Side-chain replacements in a nanobody against a bacterial copper-binding protein

The target was a bacterial copper-binding protein: MGPAAAADAPKAATLTVAIDGTAFQPAMLTVKAGDSVTWVNKDPFPHTVTSAAGGFDSREIAPGKSWKYTAAKKGEFTYVCIFHPTMSATLKVE

The starting binder was a nanobody: EVQVVESGGGLVQPGGSLRLSCAASGFSFGSYIVSIGWYRQAPGNQHERVAIIVRGGKTYYPDSVKGRFTISRDNAKNTGYLQMNSLKSEDTAVYYCATLILTSSLNFYSYWGQGTQVTVSS

The predicted pose of the binder on its target:
């Protein structure tokens, strides 16, 4: 009985969310558990990626910098930038 | 229901000063203000962020107001303040306060005031 899935198992993906125009793009992202997400700050001012329910907080992401997070727990987590009350998005981990 | 009320706007000559207040109330038990921001909008323009202060006291300003505007907050009163000095005609706008609130159920919500007019005329 050969474990073909082990030999060909897909690698964890890395997906990108842009922080641009004081917004998260896309505002909804679905990933699989084990995937990574990189938020890239394209704005000229700092932002955060902060989810109390999701248990993640990038702290300050300076202009031109990024933050990478490996999504381990399944769920649907709303996150915000704590510097900008209008910025929110959702990370869904399947 | 959460309410956000701005005050302190008015008419002032160039070089003058105004202090805006942003009072927030009506939070559910266990909720608190994460950040307070001031935004402004002149006719025909989009909202411009002019100051942000987070709960830990860290502040952020765009270059257009840096050195002239100072944001502060009084966590016990759930109130934010914007001290505006050296006012210029281009500072004329409606100023809005927005608050970001974290609830005990770990949800974030934002609330905006109705705005206060600041007019700087020579």
């Amino acid at each position: 009985m050969g474990p073909a899935a082990a030999a060909d198992a897909p690698k964890a993906a890395t997906l990108t969310v842009a922080i641009d125009g004081t917004a998260f793009q896309p505002a909804m992202l679905t990933v699989k558990a084990g995937d990574s997400v990189t938020w890239v700050n394209k704005d000229p001012f700092p932002h955060t990626v902060t989810s109390a329910a999701g248990g993640f907080d990038s702290r300050e992401i300076a202009p031109g910098k990024s933050w990478k997070y490996t999504a381990a727990k399944k769920g649907e987590f709303t996150y915000v930038c704590i510097f900008h009350p209008t910025m929110s998005a959702t990370l869904k981990v399947e | 229901e959460v309410q956000v009320v701005e005050s302190g706007g008015g008419l002032v000559q160039p070089g003058g000063s105004l202090r805006l207040s942003c009072a927030a109330s009506g939070f559910s038990f266990g909720s608190y203000i994460v950040s307070i921001g001031w935004y402004r909008q002149a006719p025909g323009n989009q909202h411009e962020r002019v100051a942000i202060i987070v709960r830990g006291g860290k502040t952020y300003y765009p270059d257009s107001v840096k050195g002239r505007f100072t944001i502060s907050r009084d966590n016990a009163k759930n109130t934010g303040y914007l001290q505006m000095n050296s006012l210029k005609s281009e500072d004329t706008a409606v100023y809005y306060c927005a608050t970001l609130i974290l609830t005990s159920s770990l949800n974030f919500y934002s609330y905006w005031g109705q705005g206060t007019q600041v007019t700087v005329s020579s």

The site lay mostly in target loops and centred on I82, F83, H84, P85 and T86, with contributions from P46, T50, A52, A53, E60 and the strand residue V80. The nanobody met it with all three complementarity-determining regions (CDRs) and with framework residues Y39, R49 and W112. Numbering is sequential along each chain and follows no antibody scheme. All structures and binding changes were computed, not measured.

The first mutant combined V34I in CDR1 with S110D in CDR3. Binder V34 had packed on target I82, while binder S110 lay against target P85 and hydrogen-bonded to its backbone. The pair hurt predicted binding and was discarded. No reliable bound structure emerged, so either added bulk or a poorly accommodated charge could have been responsible.

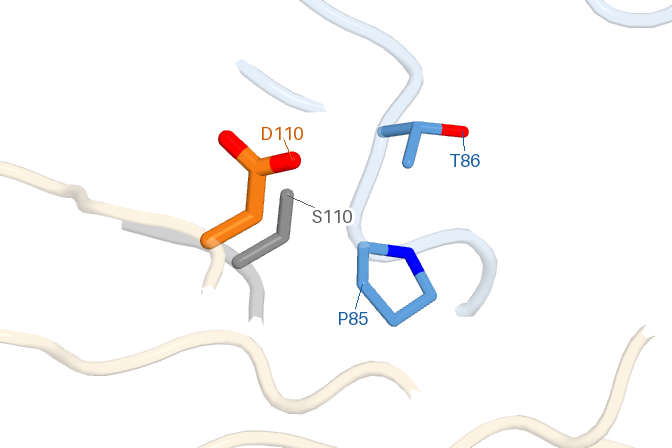
S110D is shown near target P85 and T86, with the old side chain gray, the new one orange and target residues blue. These views use one predicted model apiece and draw its polar contacts as dashes; some don't hold up in repeat predictions, and the text doesn't count them.

A98V and F108N both altered CDR3, where A98 had touched target P85 and F108 had covered target T50, A52 and V80. Affinity was estimated to be lower than that of the running best. The binder could not be placed confidently. A small amide may have been a poor substitute for a ring on this largely nonpolar patch, or valine may have crowded the proline.

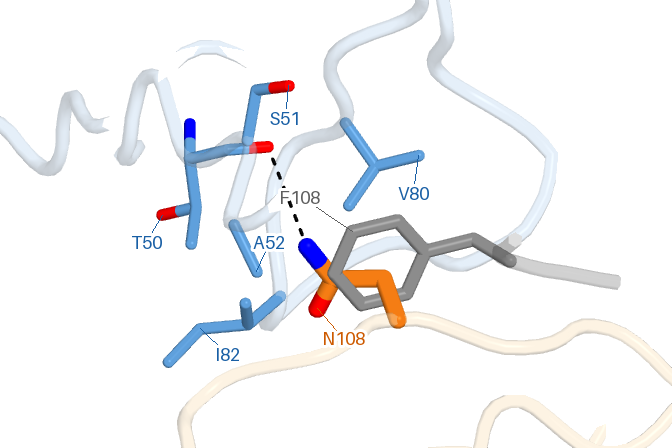
F108N is shown with target T50, S51, A52, V80 and I82.

I52R replaced a CDR2 residue that had rested on target F83. Relative to the running best, modelled affinity was lowered. The new contacts were uncertain, but a long, positively charged side chain probably fitted badly in the space beside that ring.

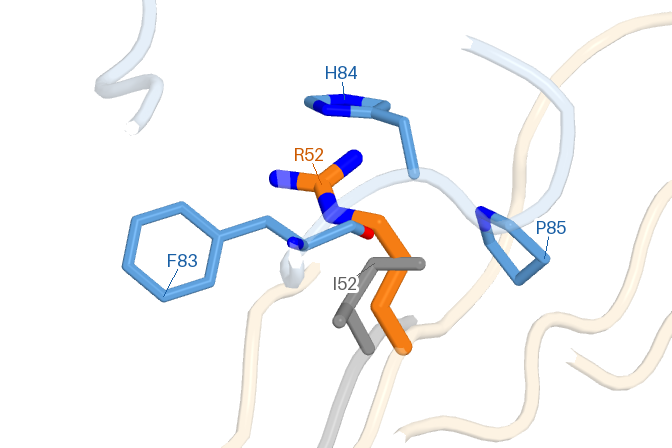
I52R is shown beside target F83, H84 and P85.

Y60M replaced a CDR2 tyrosine that had packed on target P46 and F83 and hydrogen-bonded to target E60. Predicted binding improved, and this mutant became the running best. Methionine kept both packing contacts without the hydrogen bond. That bond was evidently dispensable, and removing the bulky, rigid ring may have eased the fit.

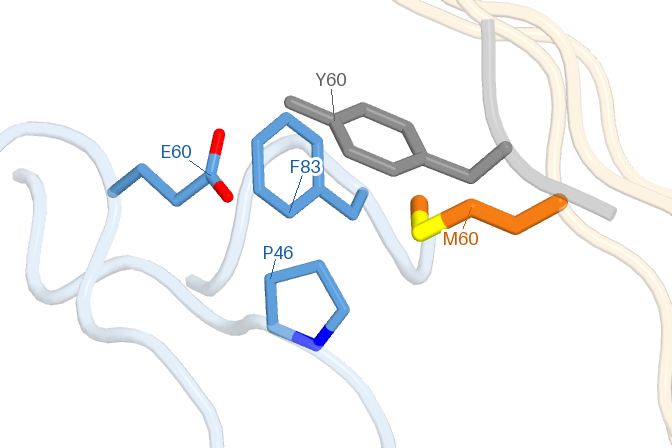
Binder Y60M is shown with target P46, E60 and F83.

I52V and K58R were then made in CDR2, where I52 had contacted target F83 and K58 had formed a salt bridge with target E60. Computed binding was stronger, and both were carried forward. Valine and arginine kept the same partners, so the contacts did not explain the gain, and neither replacement could be credited alone.

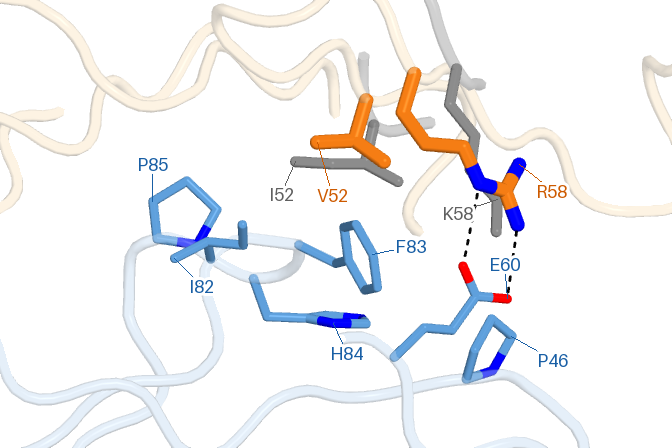
I52V and K58R are shown among target P46, E60 and I82 through P85.

The next mutant carried S35G, L100R and S110G. In CDR1, S35 had hydrogen-bonded to the backbone of target I82. In CDR3, L100 had sat against target V80, I82 and P85, and S110 now only grazed target P85 and T86. The combination severely impaired predicted binding and gave no dependable complex. Losing the S35 hydroxyl and putting a charge against a hydrophobic patch were both plausible causes.

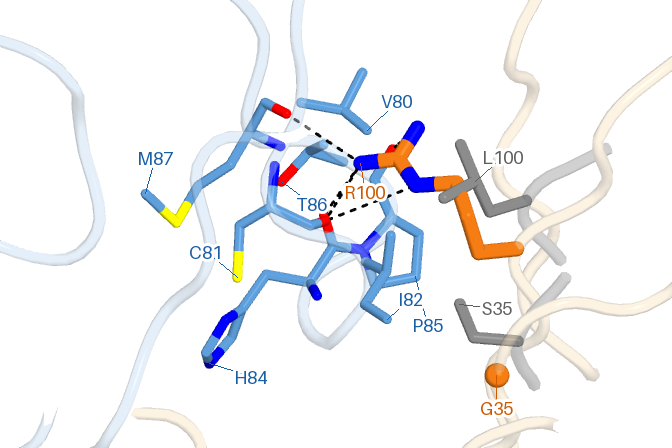
L100R and S35G are shown with target residues including V80, I82 and P85.

V52L and S110F enlarged two binder residues, the first in contact with target F83 and the second just reaching target P85 and T86. Together they were predicted to hurt binding. Leucine still met target F83, and phenylalanine packed on target P85 and T86, but binder R49, A98 and L100 lost their packing on target H84, P85 and V80, respectively. The extra bulk may have displaced these neighbours.

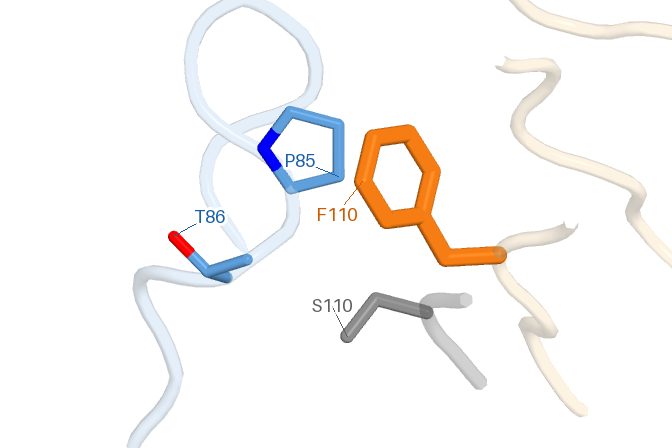
S110F is shown next to target P85 and T86.

V52I restored the original residue opposite target F83, while L106G removed a CDR3 side chain that had covered target A52 and A53. Estimated affinity fell below that of the running best. Isoleucine kept its contact, but glycine scarcely reached the alanines, and binder F108 lost target A52. Thinner hydrophobic coverage probably contributed, although the reversion may also have mattered.

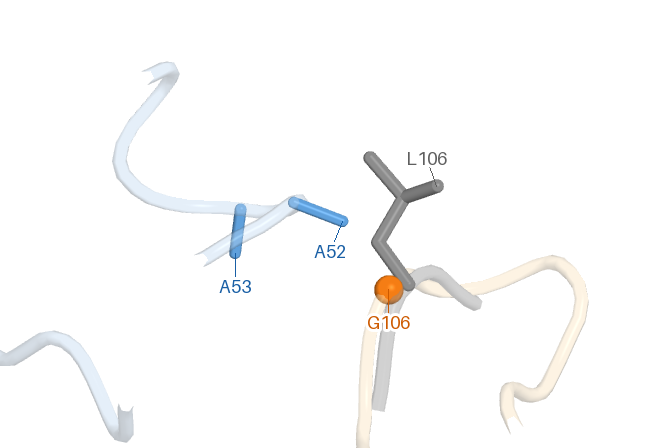
L106G is shown opposite target A52 and A53.

L106I alone changed the shape of the binder residue lying on target A52 and A53. Computed affinity was reduced relative to the running best. Isoleucine only brushed the alanines, and binder L100 lost target V80. Because the two side chains are similar in size and hydrophobicity, branching nearer the backbone likely made the difference.

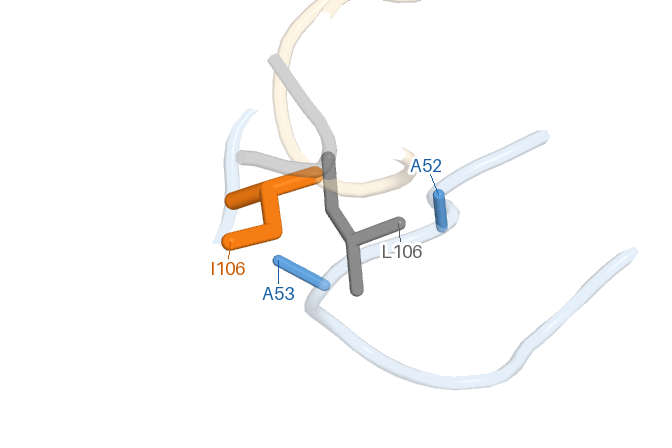
L106I is shown with target A52 and A53.

S35N and V52L altered the binder serine bonded to the backbone of target I82 and the binder valine against target F83. Predicted binding deteriorated sharply, and the bound arrangement was unresolved. Asparagine may have been too long to reproduce serine's close hydrogen bond, though its effect could not be separated from that of leucine.

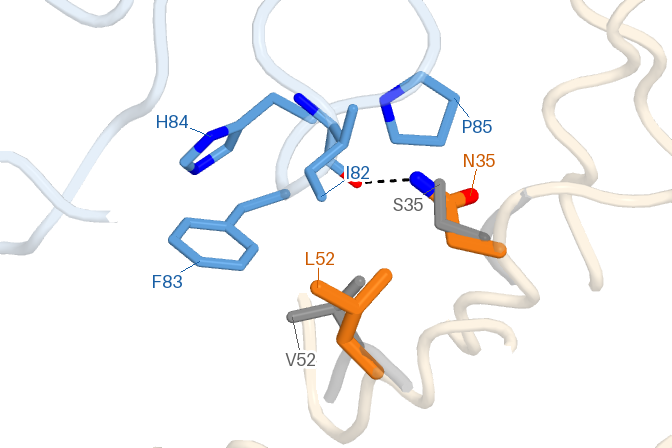
S35N and V52L are shown along target I82, F83, H84 and P85.

T99Q and L100V changed adjacent CDR3 residues. The threonine had made marginal contact with target P85, whereas the leucine had spanned target V80, I82 and P85. Modelled binding was much weaker, with no trustworthy structure to inspect. Valine may have been too short to span that patch, or glutamine may have disturbed the loop.

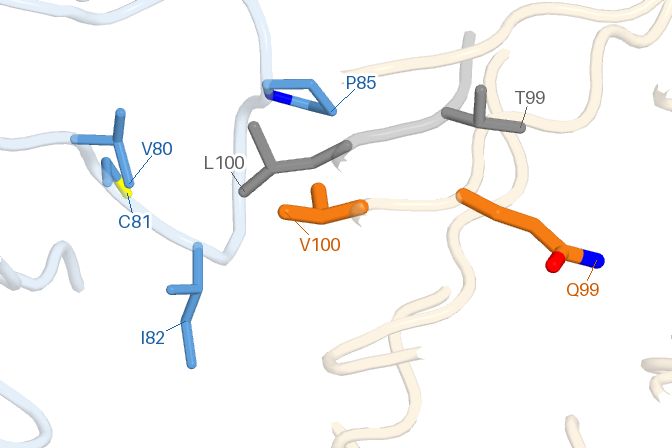
L100V and T99Q are shown near target V80, C81, I82 and P85.

V54Y replaced a CDR2 valine that had packed on target I82 and F83. It improved predicted binding and joined the running best. Tyrosine kept both partners, binder S35 gained packing on target F83 and P85, and binder Y39 gained a hydrogen bond to the backbone of target P85. In exchange, binder R49 lost its hydrogen bond to target H84, and binder V52 and A98 lost packing on target F83 and P85, respectively. The broad ring probably covered the hydrophobic pair better and shifted how the binder sat.

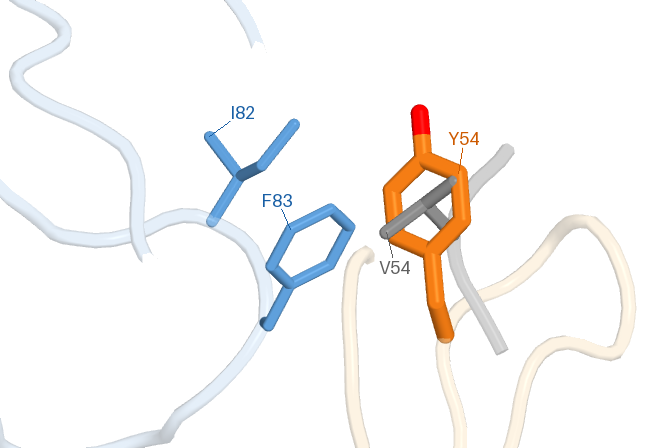
V54Y is shown against target I82 and F83.

A98G removed a CDR3 methyl group that by then only skimmed target P85 and T86. It greatly hurt predicted binding, and the binder's placement became uncertain. Such light contacts did not explain the loss. Glycine may instead have loosened the base of CDR3.

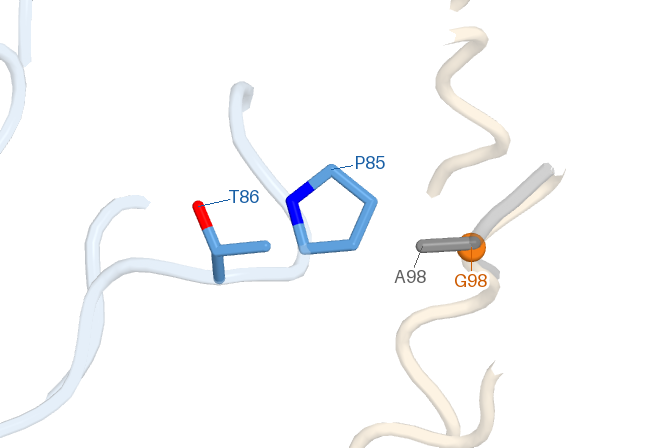
A98G is shown near target P85 and T86.

S28G, V52D and S110T came together. Binder S28, in CDR1, had no steady target contact, binder V52 now rested on target H84, and binder S110 packed on target T86 and hydrogen-bonded to its backbone. Affinity was estimated to be higher than that of the running best, and all three were kept. Glycine still had no steady contact, aspartate stayed on target H84, and threonine moved the packing and backbone bond to target P85. Binder Y39 traded its bond to target P85 for packing on target T86, and binder M60 gained target H84. A small polar residue may suit the histidine, but no replacement was isolated.

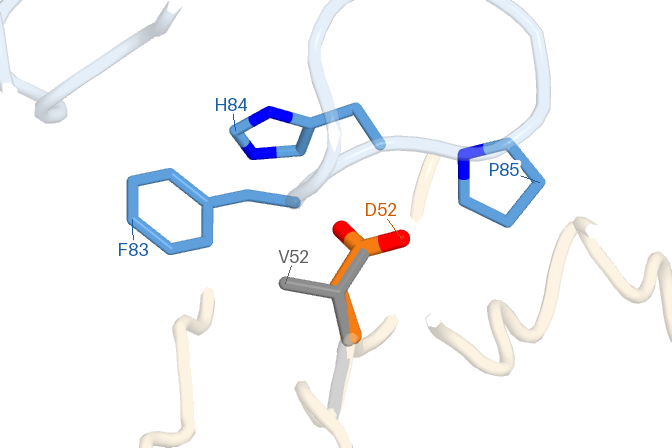
V52D is shown beside target F83, H84 and P85.

Y54L exchanged the binder ring over target I82 and F83 for an aliphatic side chain. Relative to the running best, modelled affinity was greatly lowered. Leucine touched both residues, but binder S35 lost its packing on target F83 and P85, and binder D52 lost target H84. Together with V54Y, this suggested that tyrosine's shape supported the surrounding interface in a way that hydrophobicity alone did not.

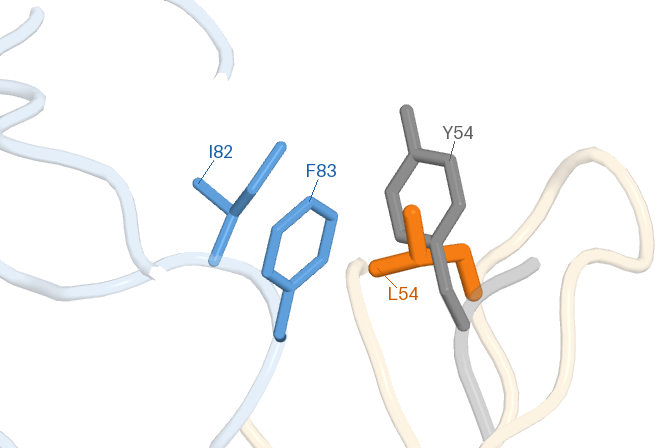
Y54L is shown with target I82 and F83.

M60S shortened a binder side chain that had contacted target F45, P46, F83 and H84. Predicted binding remained comparable, and the running best kept methionine. Serine made only glancing contact with target H84, while binder R58 gained packing on target F83 and binder R49 lost it on target H84. Methionine's contacts apparently added little or were compensated, consistent with Y60M having helped by removing the ring.

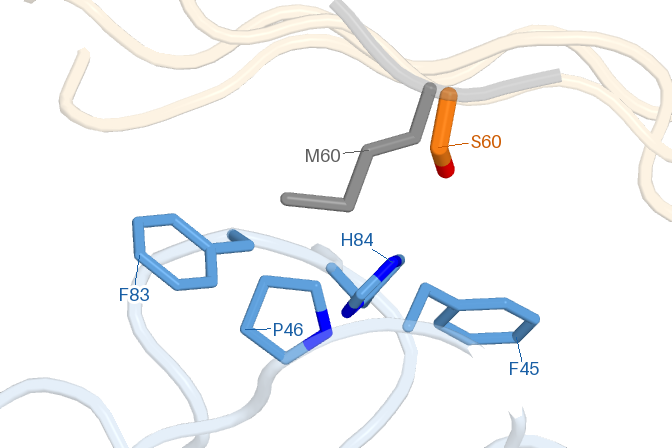
M60S is shown among target F45, P46, F83 and H84.

M60I was combined with T110E. Binder M60 had lain against target F45, P46, F83 and H84, and binder T110 had packed on target P85 and bonded to its backbone. Computed binding was far weaker. Isoleucine kept all but the histidine contact, while glutamate packed on target P85 and T86 without the hydrogen bond. A carboxylate cannot donate to a backbone carbonyl as a hydroxyl can, which made glutamate a plausible cause, though branching at binder position 60 was not excluded.

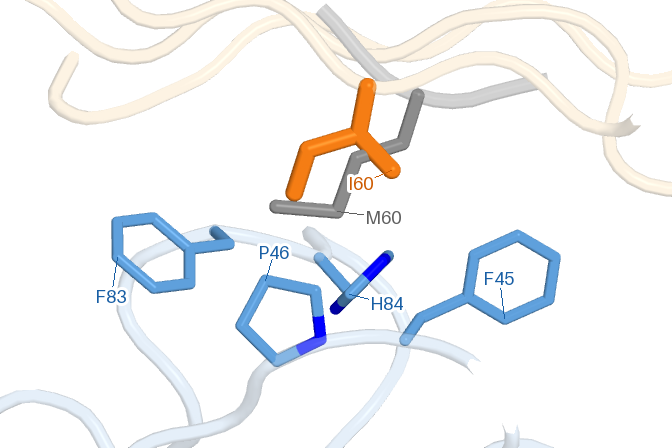
M60I is shown with target F45, P46, F83 and H84.

The best design overall carried S28G, I52D, V54Y, K58R, Y60M and S110T: EVQVVESGGGLVQPGGSLRLSCAASGFGFGSYIVSIGWYRQAPGNQHERVADIYRGGRTMYPDSVKGRFTISRDNAKNTGYLQMNSLKSEDTAVYYCATLILTSSLNFYTYWGQGTQVTVSS

It was predicted to bind far better than the starting nanobody, and its interface was modelled with moderate confidence.

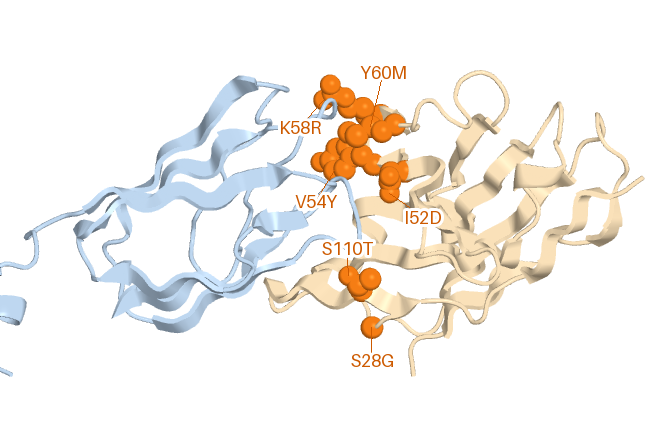
The whole final complex is shown with the target pale blue, the binder pale orange and side chains that differ from the start as orange spheres.

Overall, the predictions favored close coverage of the target loop from I82 to T86. The clearest preference was for tyrosine at binder position 54, over target I82 and F83, where valine and leucine did less well. Single replacements also supported keeping binder A98 near target P85 and binder L106 on target A52. Evidence from combined replacements, which was less direct, favored hydrophobic binder L100 and F108 around target V80 and I82, and small hydroxyl side chains at binder positions 35 and 110 to bond with the target backbone. Binder position 52 accepted valine or aspartate, position 58 kept a positive charge opposite target E60, and binder position 60 did about equally well with methionine or serine.

The predictions disfavored arginine at binder position 52, tyrosine at 60, glycine at 98 and isoleucine at 106. Mutants that included an acidic or aromatic residue at binder position 110, or that replaced binder S35, L100 or F108, also fared worse, although each carried other changes.